Interviewer: What surface does the binder cover on this target, a nuclear transport factor 2 family protein from Kineosporia?

The target sequence is: MDAFEQTVRRYLALLATGTTAEIIDCFAPGATVEDPAGGPVLTGPAELQKLYGSLESTQRATDLHWLRVGGPCAVFGFSVSAGAHEIDVVEVMTFDAEARITSMRAFWGPDDIMTHSSPTTAEPAPR

The starting nanobody is: QVQLQESGGGLVQAGGSLRLSCAASGGTFRNYVMGWFRQAPGKEREFVAASSQEVGENYYADSVRGRFTISRDNAKNTVYLEMNSLKPEDTAVYYCAATQNLSIFMLLSSAMDFWGQGTQVTVSS

Designer: It covers a largely hydrophobic patch of helices, strands and loops. Its CDR3 loop lies against the target's Leu51, Tyr52, Leu55, Ile87, Val89 and Trp108, while CDR2 meets target Pro36, Pro40 and Pro110. Numbering is sequential along each chain, with no antibody scheme. The structures, like the direction of every change in binding, are computed and have not been checked by measurement.

Interviewer: The first step is I104M, in CDR3. What happens?

Designer: It is predicted to strengthen binding, and it becomes the parent, the design on which further replacements are made. Ile104 has a backbone hydrogen bond to target Asp35 and rests against target Val89 and Trp108. Methionine keeps these and adds packing against target Asp35 and Phe78, so its longer, flexible chain probably fills the space better.

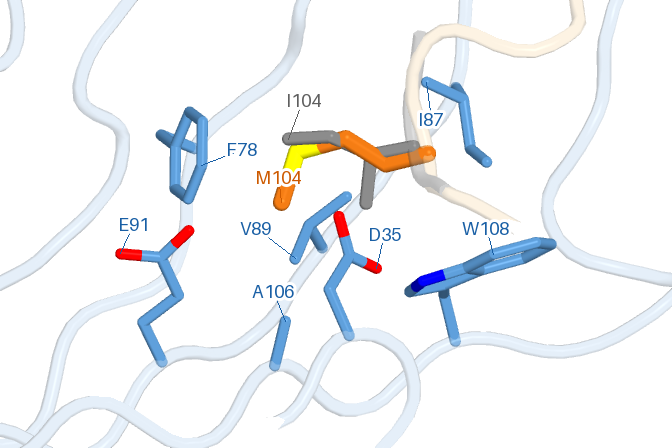
I104M, with the old side chain gray, the new one orange and target residues blue, including Asp35, Phe78, Val89 and Trp108. Each close-up shows one of several predicted models, with close polar atoms joined by dashes; the discussion ignores those that don't recur across predictions.

Interviewer: What about N101H, L107I and S109T together, all in CDR3?

Designer: That is a predicted gain, and all three are carried forward. His101 settles against target Pro40, which asparagine only grazed. Ile107 keeps target Ile87 and trades His85, Glu86 and Ile113 for Trp108. Where serine had no steady partner, Thr109 hydrogen-bonds to target Ser54 and touches Thr58. No single replacement can take the credit. The binder's Met104, meanwhile, loses its contact with target Phe78.

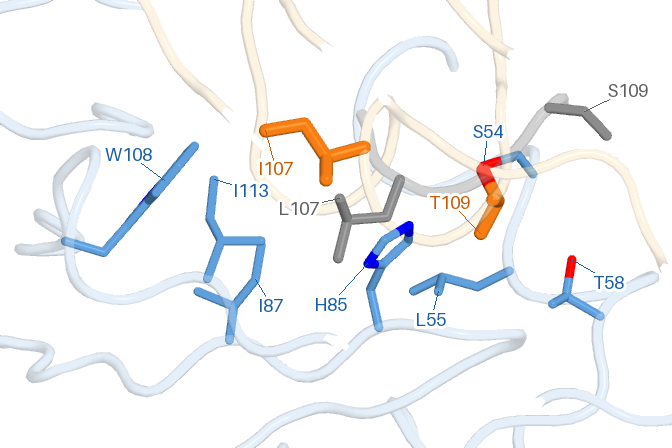
L107I and S109T among target Ser54, Thr58, Ile87 and Trp108.

Interviewer: How does L102A, in the same loop, fare?

Designer: Predicted binding is about the same, so the parent stays. Leu102 lies against target Pro36 and Trp108, whereas alanine only brushes Asp35 and Pro36. Apparently that leucine's packing contributes little.

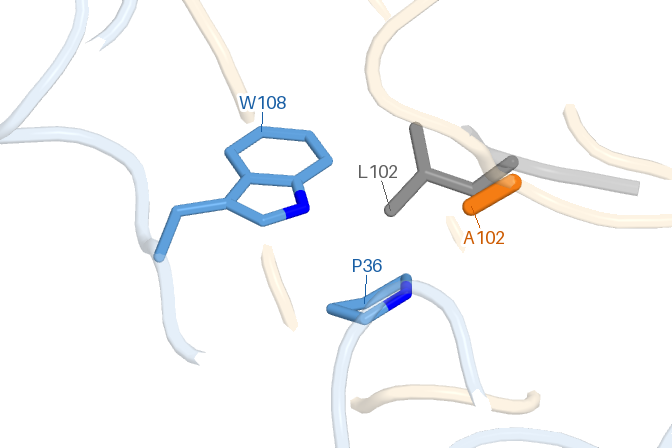
L102A beside target Pro36 and Trp108.

Interviewer: And M104R?

Designer: It is a poorer predicted binder and is not kept. Arginine retains methionine's contacts, reaches target Ile87 and forms salt bridges with target Asp35 and Glu91. Those bridges may not repay the cost of stripping water from charged groups in such hydrophobic surroundings.

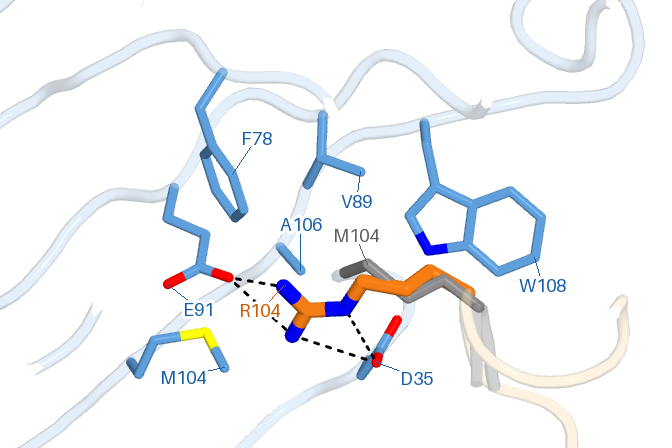
M104R among target Asp35, Phe78, Val89, Glu91 and Trp108.

Interviewer: What does S103W do, one position earlier?

Designer: It brings a large predicted loss. Ser103 sits just within reach of target Asp35, Leu51 and Trp108. With tryptophan, the binder cannot be placed reliably, so its new contacts are unknown. A plausible reading is that the double ring has no room there.

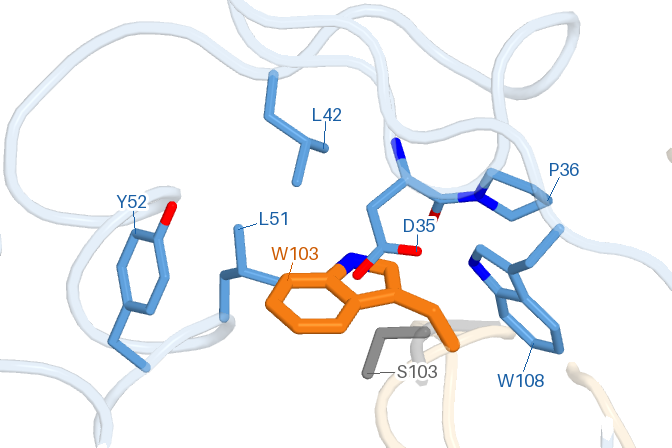
S103W laid onto the parent's pose, with target Asp35, Pro36, Leu51, Tyr52 and Trp108.

Interviewer: Over in CDR2, what about Y59F?

Designer: Predicted binding is essentially unchanged, and tyrosine stays. Both rings cover target Trp108, Gly109, Pro110 and Ile113, which suggests that the hydroxyl is dispensable.

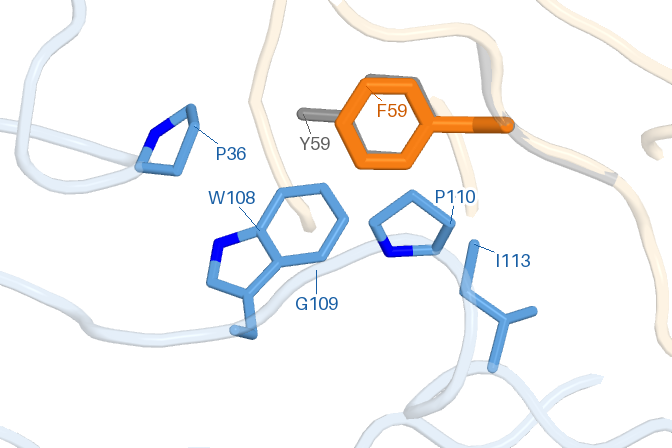
Y59F against target Trp108, Gly109, Pro110 and Ile113.

Interviewer: The next step combines N58F in CDR2 with H101E and A111Y in CDR3. What follows?

Designer: The set is computed to be unfavorable. Phe58, like asparagine, hardly reaches target Pro110. Glu101 gives up target Pro40 and only skims Leu42, while Tyr111 makes fuller contact with target Ser54 than alanine did. The binder's Glu54 and Val55 also come away from target Pro40 and Pro36. Looser coverage of that loop may be the cause, though the replacements cannot be separated.

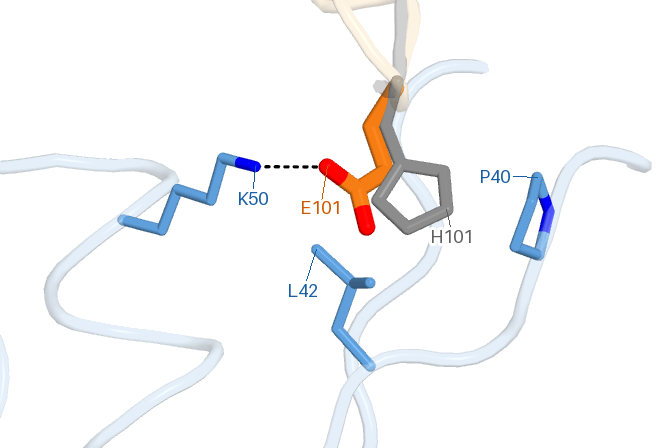
H101E near target Pro40, Leu42 and Lys50.

Interviewer: What of E54D in CDR2, with L108V and D113Y in CDR3?

Designer: Predicted binding is much weaker. Asp54 still meets target Pro40. In the parent, Leu108 spans target Val80, Ser81, His85, Glu86 and Ile87, and the shorter valine misses the first two. Tyr113 cannot form the aspartate's salt bridge with target Lys50. Either the lost packing or the lost charge pair could matter.

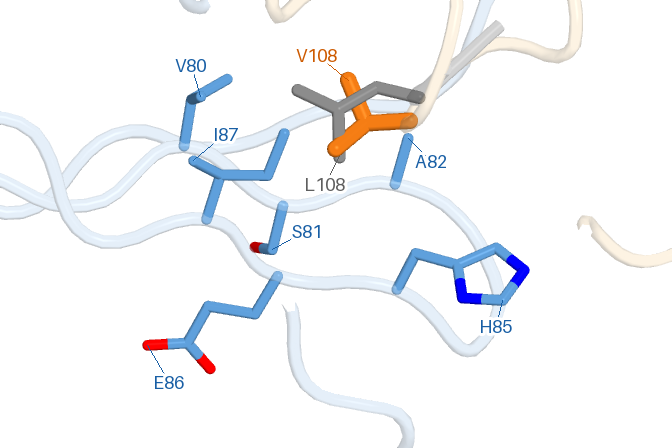
L108V beside target Val80, Ser81, His85, Glu86 and Ile87.

Interviewer: And Y59I, H101F and S103A?

Designer: Together they are predicted to weaken binding greatly. Ile59 lacks the tyrosine's contact with target Gly109, Phe101 leaves target Pro40 for Lys50 and Leu51, and Ala103 rests on target Asp35. The whole binder shifts, and its framework loses hydrogen bonds from Phe47 to target His85 and from Arg65 to target Pro110. The cost may therefore be spread across the interface.

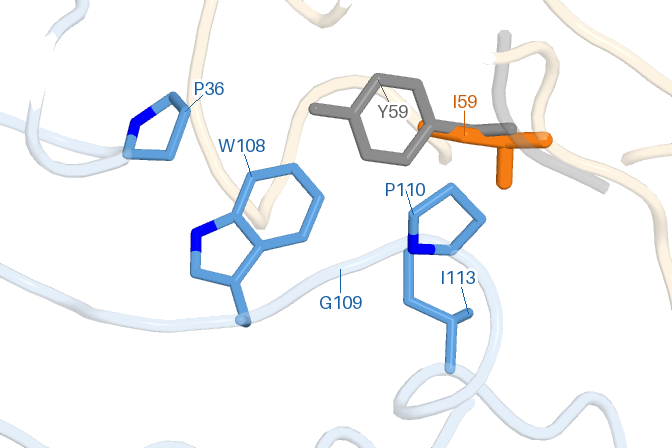
Y59I with target Trp108, Gly109, Pro110 and Ile113.

Interviewer: How does Y59W do alone?

Designer: It is a predicted loss. Tryptophan gains target Pro36 but loses Ile113, and the binder's Arg65 no longer hydrogen-bonds to that isoleucine's backbone. Binder Val55 and Leu102 each lose a contact too. Since phenylalanine is tolerated, the larger ring probably unsettles its neighbours.

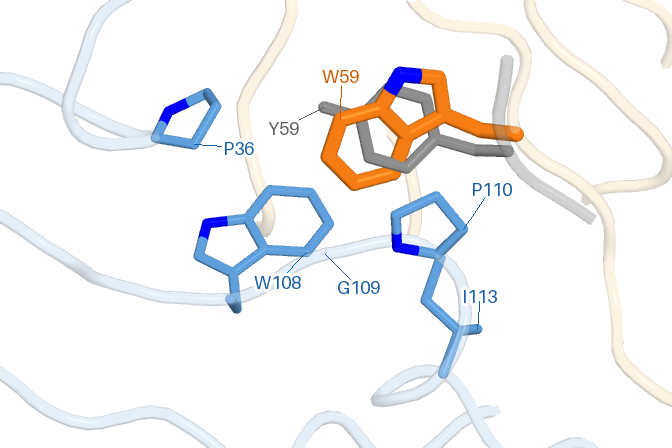
Y59W with target Pro36, Trp108, Pro110 and Ile113.

Interviewer: What comes of E54K and Y59L, with T99M in CDR3?

Designer: That makes a far poorer predicted binder. Lys54 loses target Pro40, Leu59 loses target Gly109, and Met99 lacks even threonine's faint contact with target Lys50. A branched chain at 59 may fit less well than a flat ring, but this step does not isolate that effect.

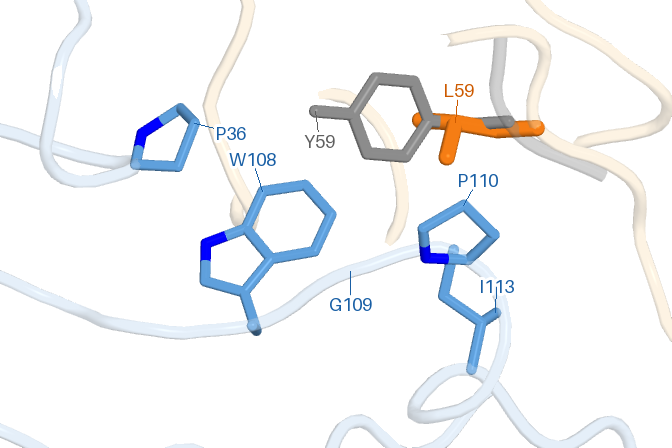
Y59L facing target Trp108, Gly109, Pro110 and Ile113.

Interviewer: Suppose CDR2 takes E54R, V55L and E57R?

Designer: The computed effect is neutral, and the parent is retained. Arg54 has only a glancing contact with target Pro40, Leu55 adds target Gly38 to Pro36, and Arg57 lies on target Pro110 as glutamate did. Two charge reversals pass with little net effect, suggesting that this edge is not sensitive to charge.

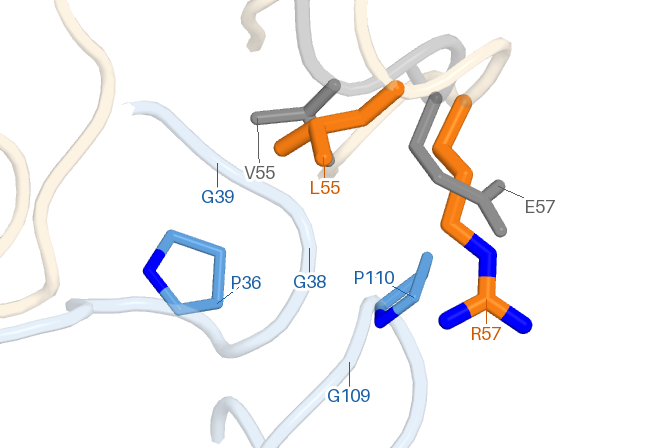
V55L and E57R near target Pro36, Gly38 and Pro110.

Interviewer: And E54Q by itself?

Designer: Predicted binding holds level, so it is not adopted. Glutamine touches target Pro40 just as glutamate does, and packing against a proline ring needs no charge.

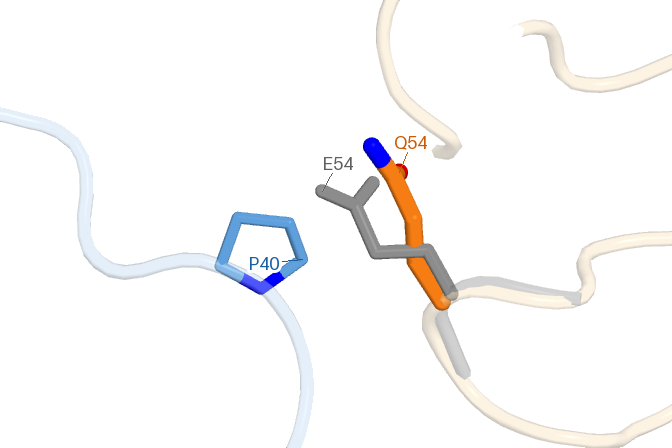
E54Q next to target Pro40.

Interviewer: What about E57M and Y59W, with F105I in CDR3?

Designer: They are computed to be strongly unfavorable. Met57 keeps target Pro110, while Trp59 here misses target Gly109. Ile105 retains target Leu51, Tyr52 and Leu55 but falls short of Leu15, which phenylalanine reaches. Y59W is already a predicted loss alone, and the smaller side chain at 105 may add to it.

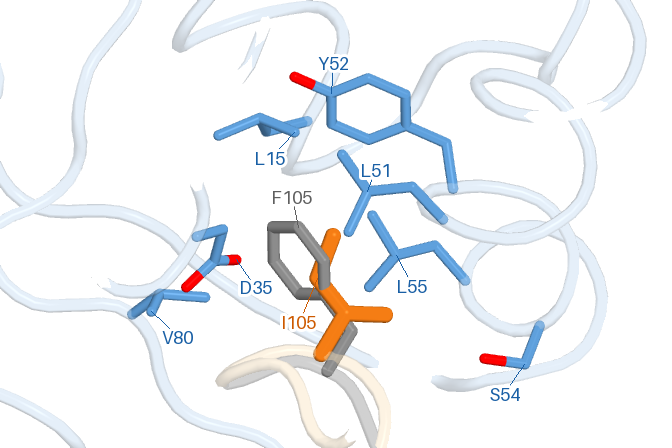
F105I among target Leu15, Leu51, Tyr52 and Leu55.

Interviewer: How do E54Y, L102F and L108I fare?

Designer: The predicted loss is large. Tyr54 and Phe102 keep their predecessors' partners, and Ile108 exchanges target Glu86 for Ala82. Binder Val55 and His101 lose target Pro36 and Pro40, respectively. These modest changes do not readily explain the size of the drop.

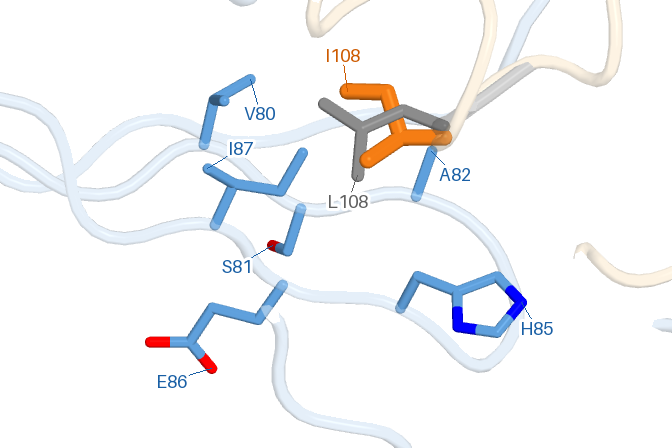
L108I beside target Val80, Ala82, His85, Glu86 and Ile87.

Interviewer: What does F105W do?

Designer: It leaves predicted binding much as it was, and phenylalanine stays. Tryptophan covers the same helical residues and adds target Val80, while binder Thr109 loses packing against target Ser54. There seems to be room for a larger ring, but no net reward.

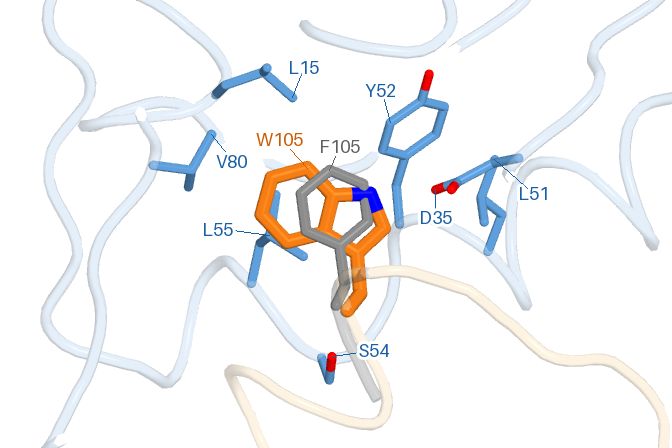
F105W among target Leu15, Leu51, Tyr52, Leu55 and Val80.

Interviewer: And E54K alone?

Designer: There is no appreciable predicted change, so the parent stands. Lysine scarcely reaches target Pro40, implying that glutamate's contact there matters little. The earlier loss with E54K, Y59L and T99M thus more likely comes from the other two replacements, or from the combination.

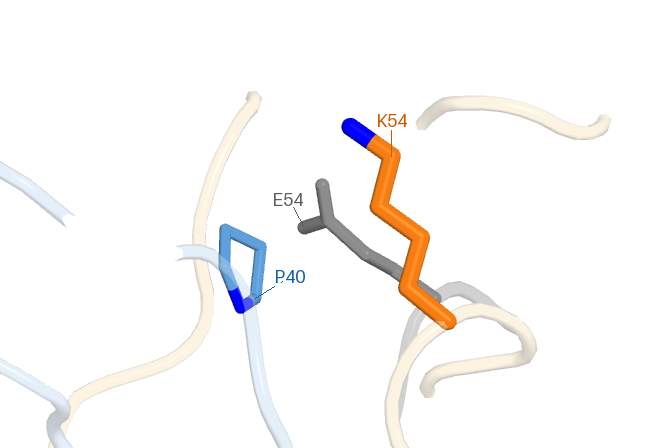
E54K next to target Pro40.

Interviewer: What happens with T99L, F105Y and L108S, all in CDR3?

Designer: Predicted binding is far weaker. Leu99 finds no steady partner. Tyr105 exchanges target Leu15 for Val80 and brings a hydroxyl into a hydrophobic site. Ser108 gives up all of leucine's packing, only grazing target Thr58 and Ala82, and binder Thr109 loses its hydrogen bond to target Ser54. Added polarity and lost packing are plausible causes, with their shares unknown.

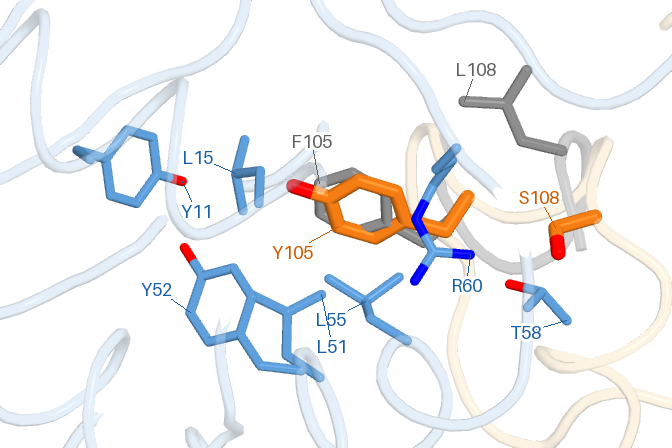
F105Y and L108S with target Leu15, Leu51, Tyr52, Leu55 and Thr58.

Interviewer: Which design comes out best overall?

Designer: The one carrying I104M, N101H, L107I and S109T, a far better predicted binder than the starting nanobody, with a confidently modelled interface.

Its sequence is: QVQLQESGGGLVQAGGSLRLSCAASGGTFRNYVMGWFRQAPGKEREFVAASSQEVGENYYADSVRGRFTISRDNAKNTVYLEMNSLKPEDTAVYYCAATQHLSMFMILTSAMDFWGQGTQVTVSS

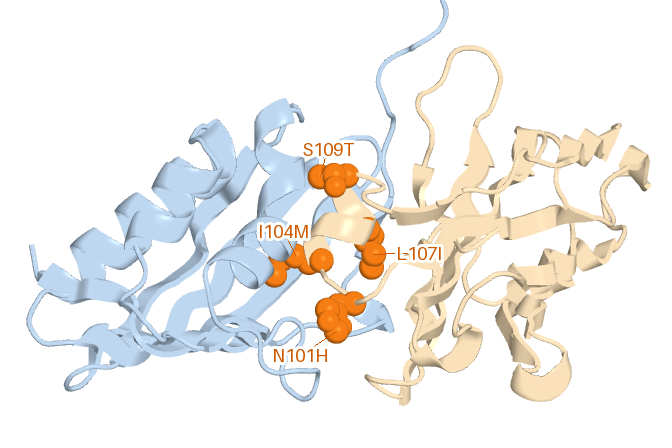
The whole final complex, with the target pale blue, the binder pale orange and the side chains from I104M, N101H, L107I and S109T as orange spheres.

Interviewer: So what does this target want from a binder?

Designer: The predictions favor a closely fitted, hydrophobic CDR3. At binder position 104, methionine does better than isoleucine or arginine against target Val89 and Trp108. Phenylalanine or tryptophan suits 105, against the target's helices. His101, Ile107 and Thr109 are favored as a group. Leucine looks worth keeping at 108, as does Asp113 opposite target Lys50, although both are replaced only alongside other residues.

In CDR2, the predictions favor a single aromatic ring at 59, either tyrosine or phenylalanine, over the target stretch from Trp108 to Ile113. The best design also keeps framework hydrogen bonds from Phe47, Asp62 and Arg65. There is more freedom at binder position 54, apparently at 55 and 57 too, and 102 accepts alanine.

They argue against tryptophan at 103 or 59 and against arginine at 104, even with its salt bridges. More tentatively, they disfavor branched aliphatic chains at 59 and smaller or more polar side chains at 105 and 108.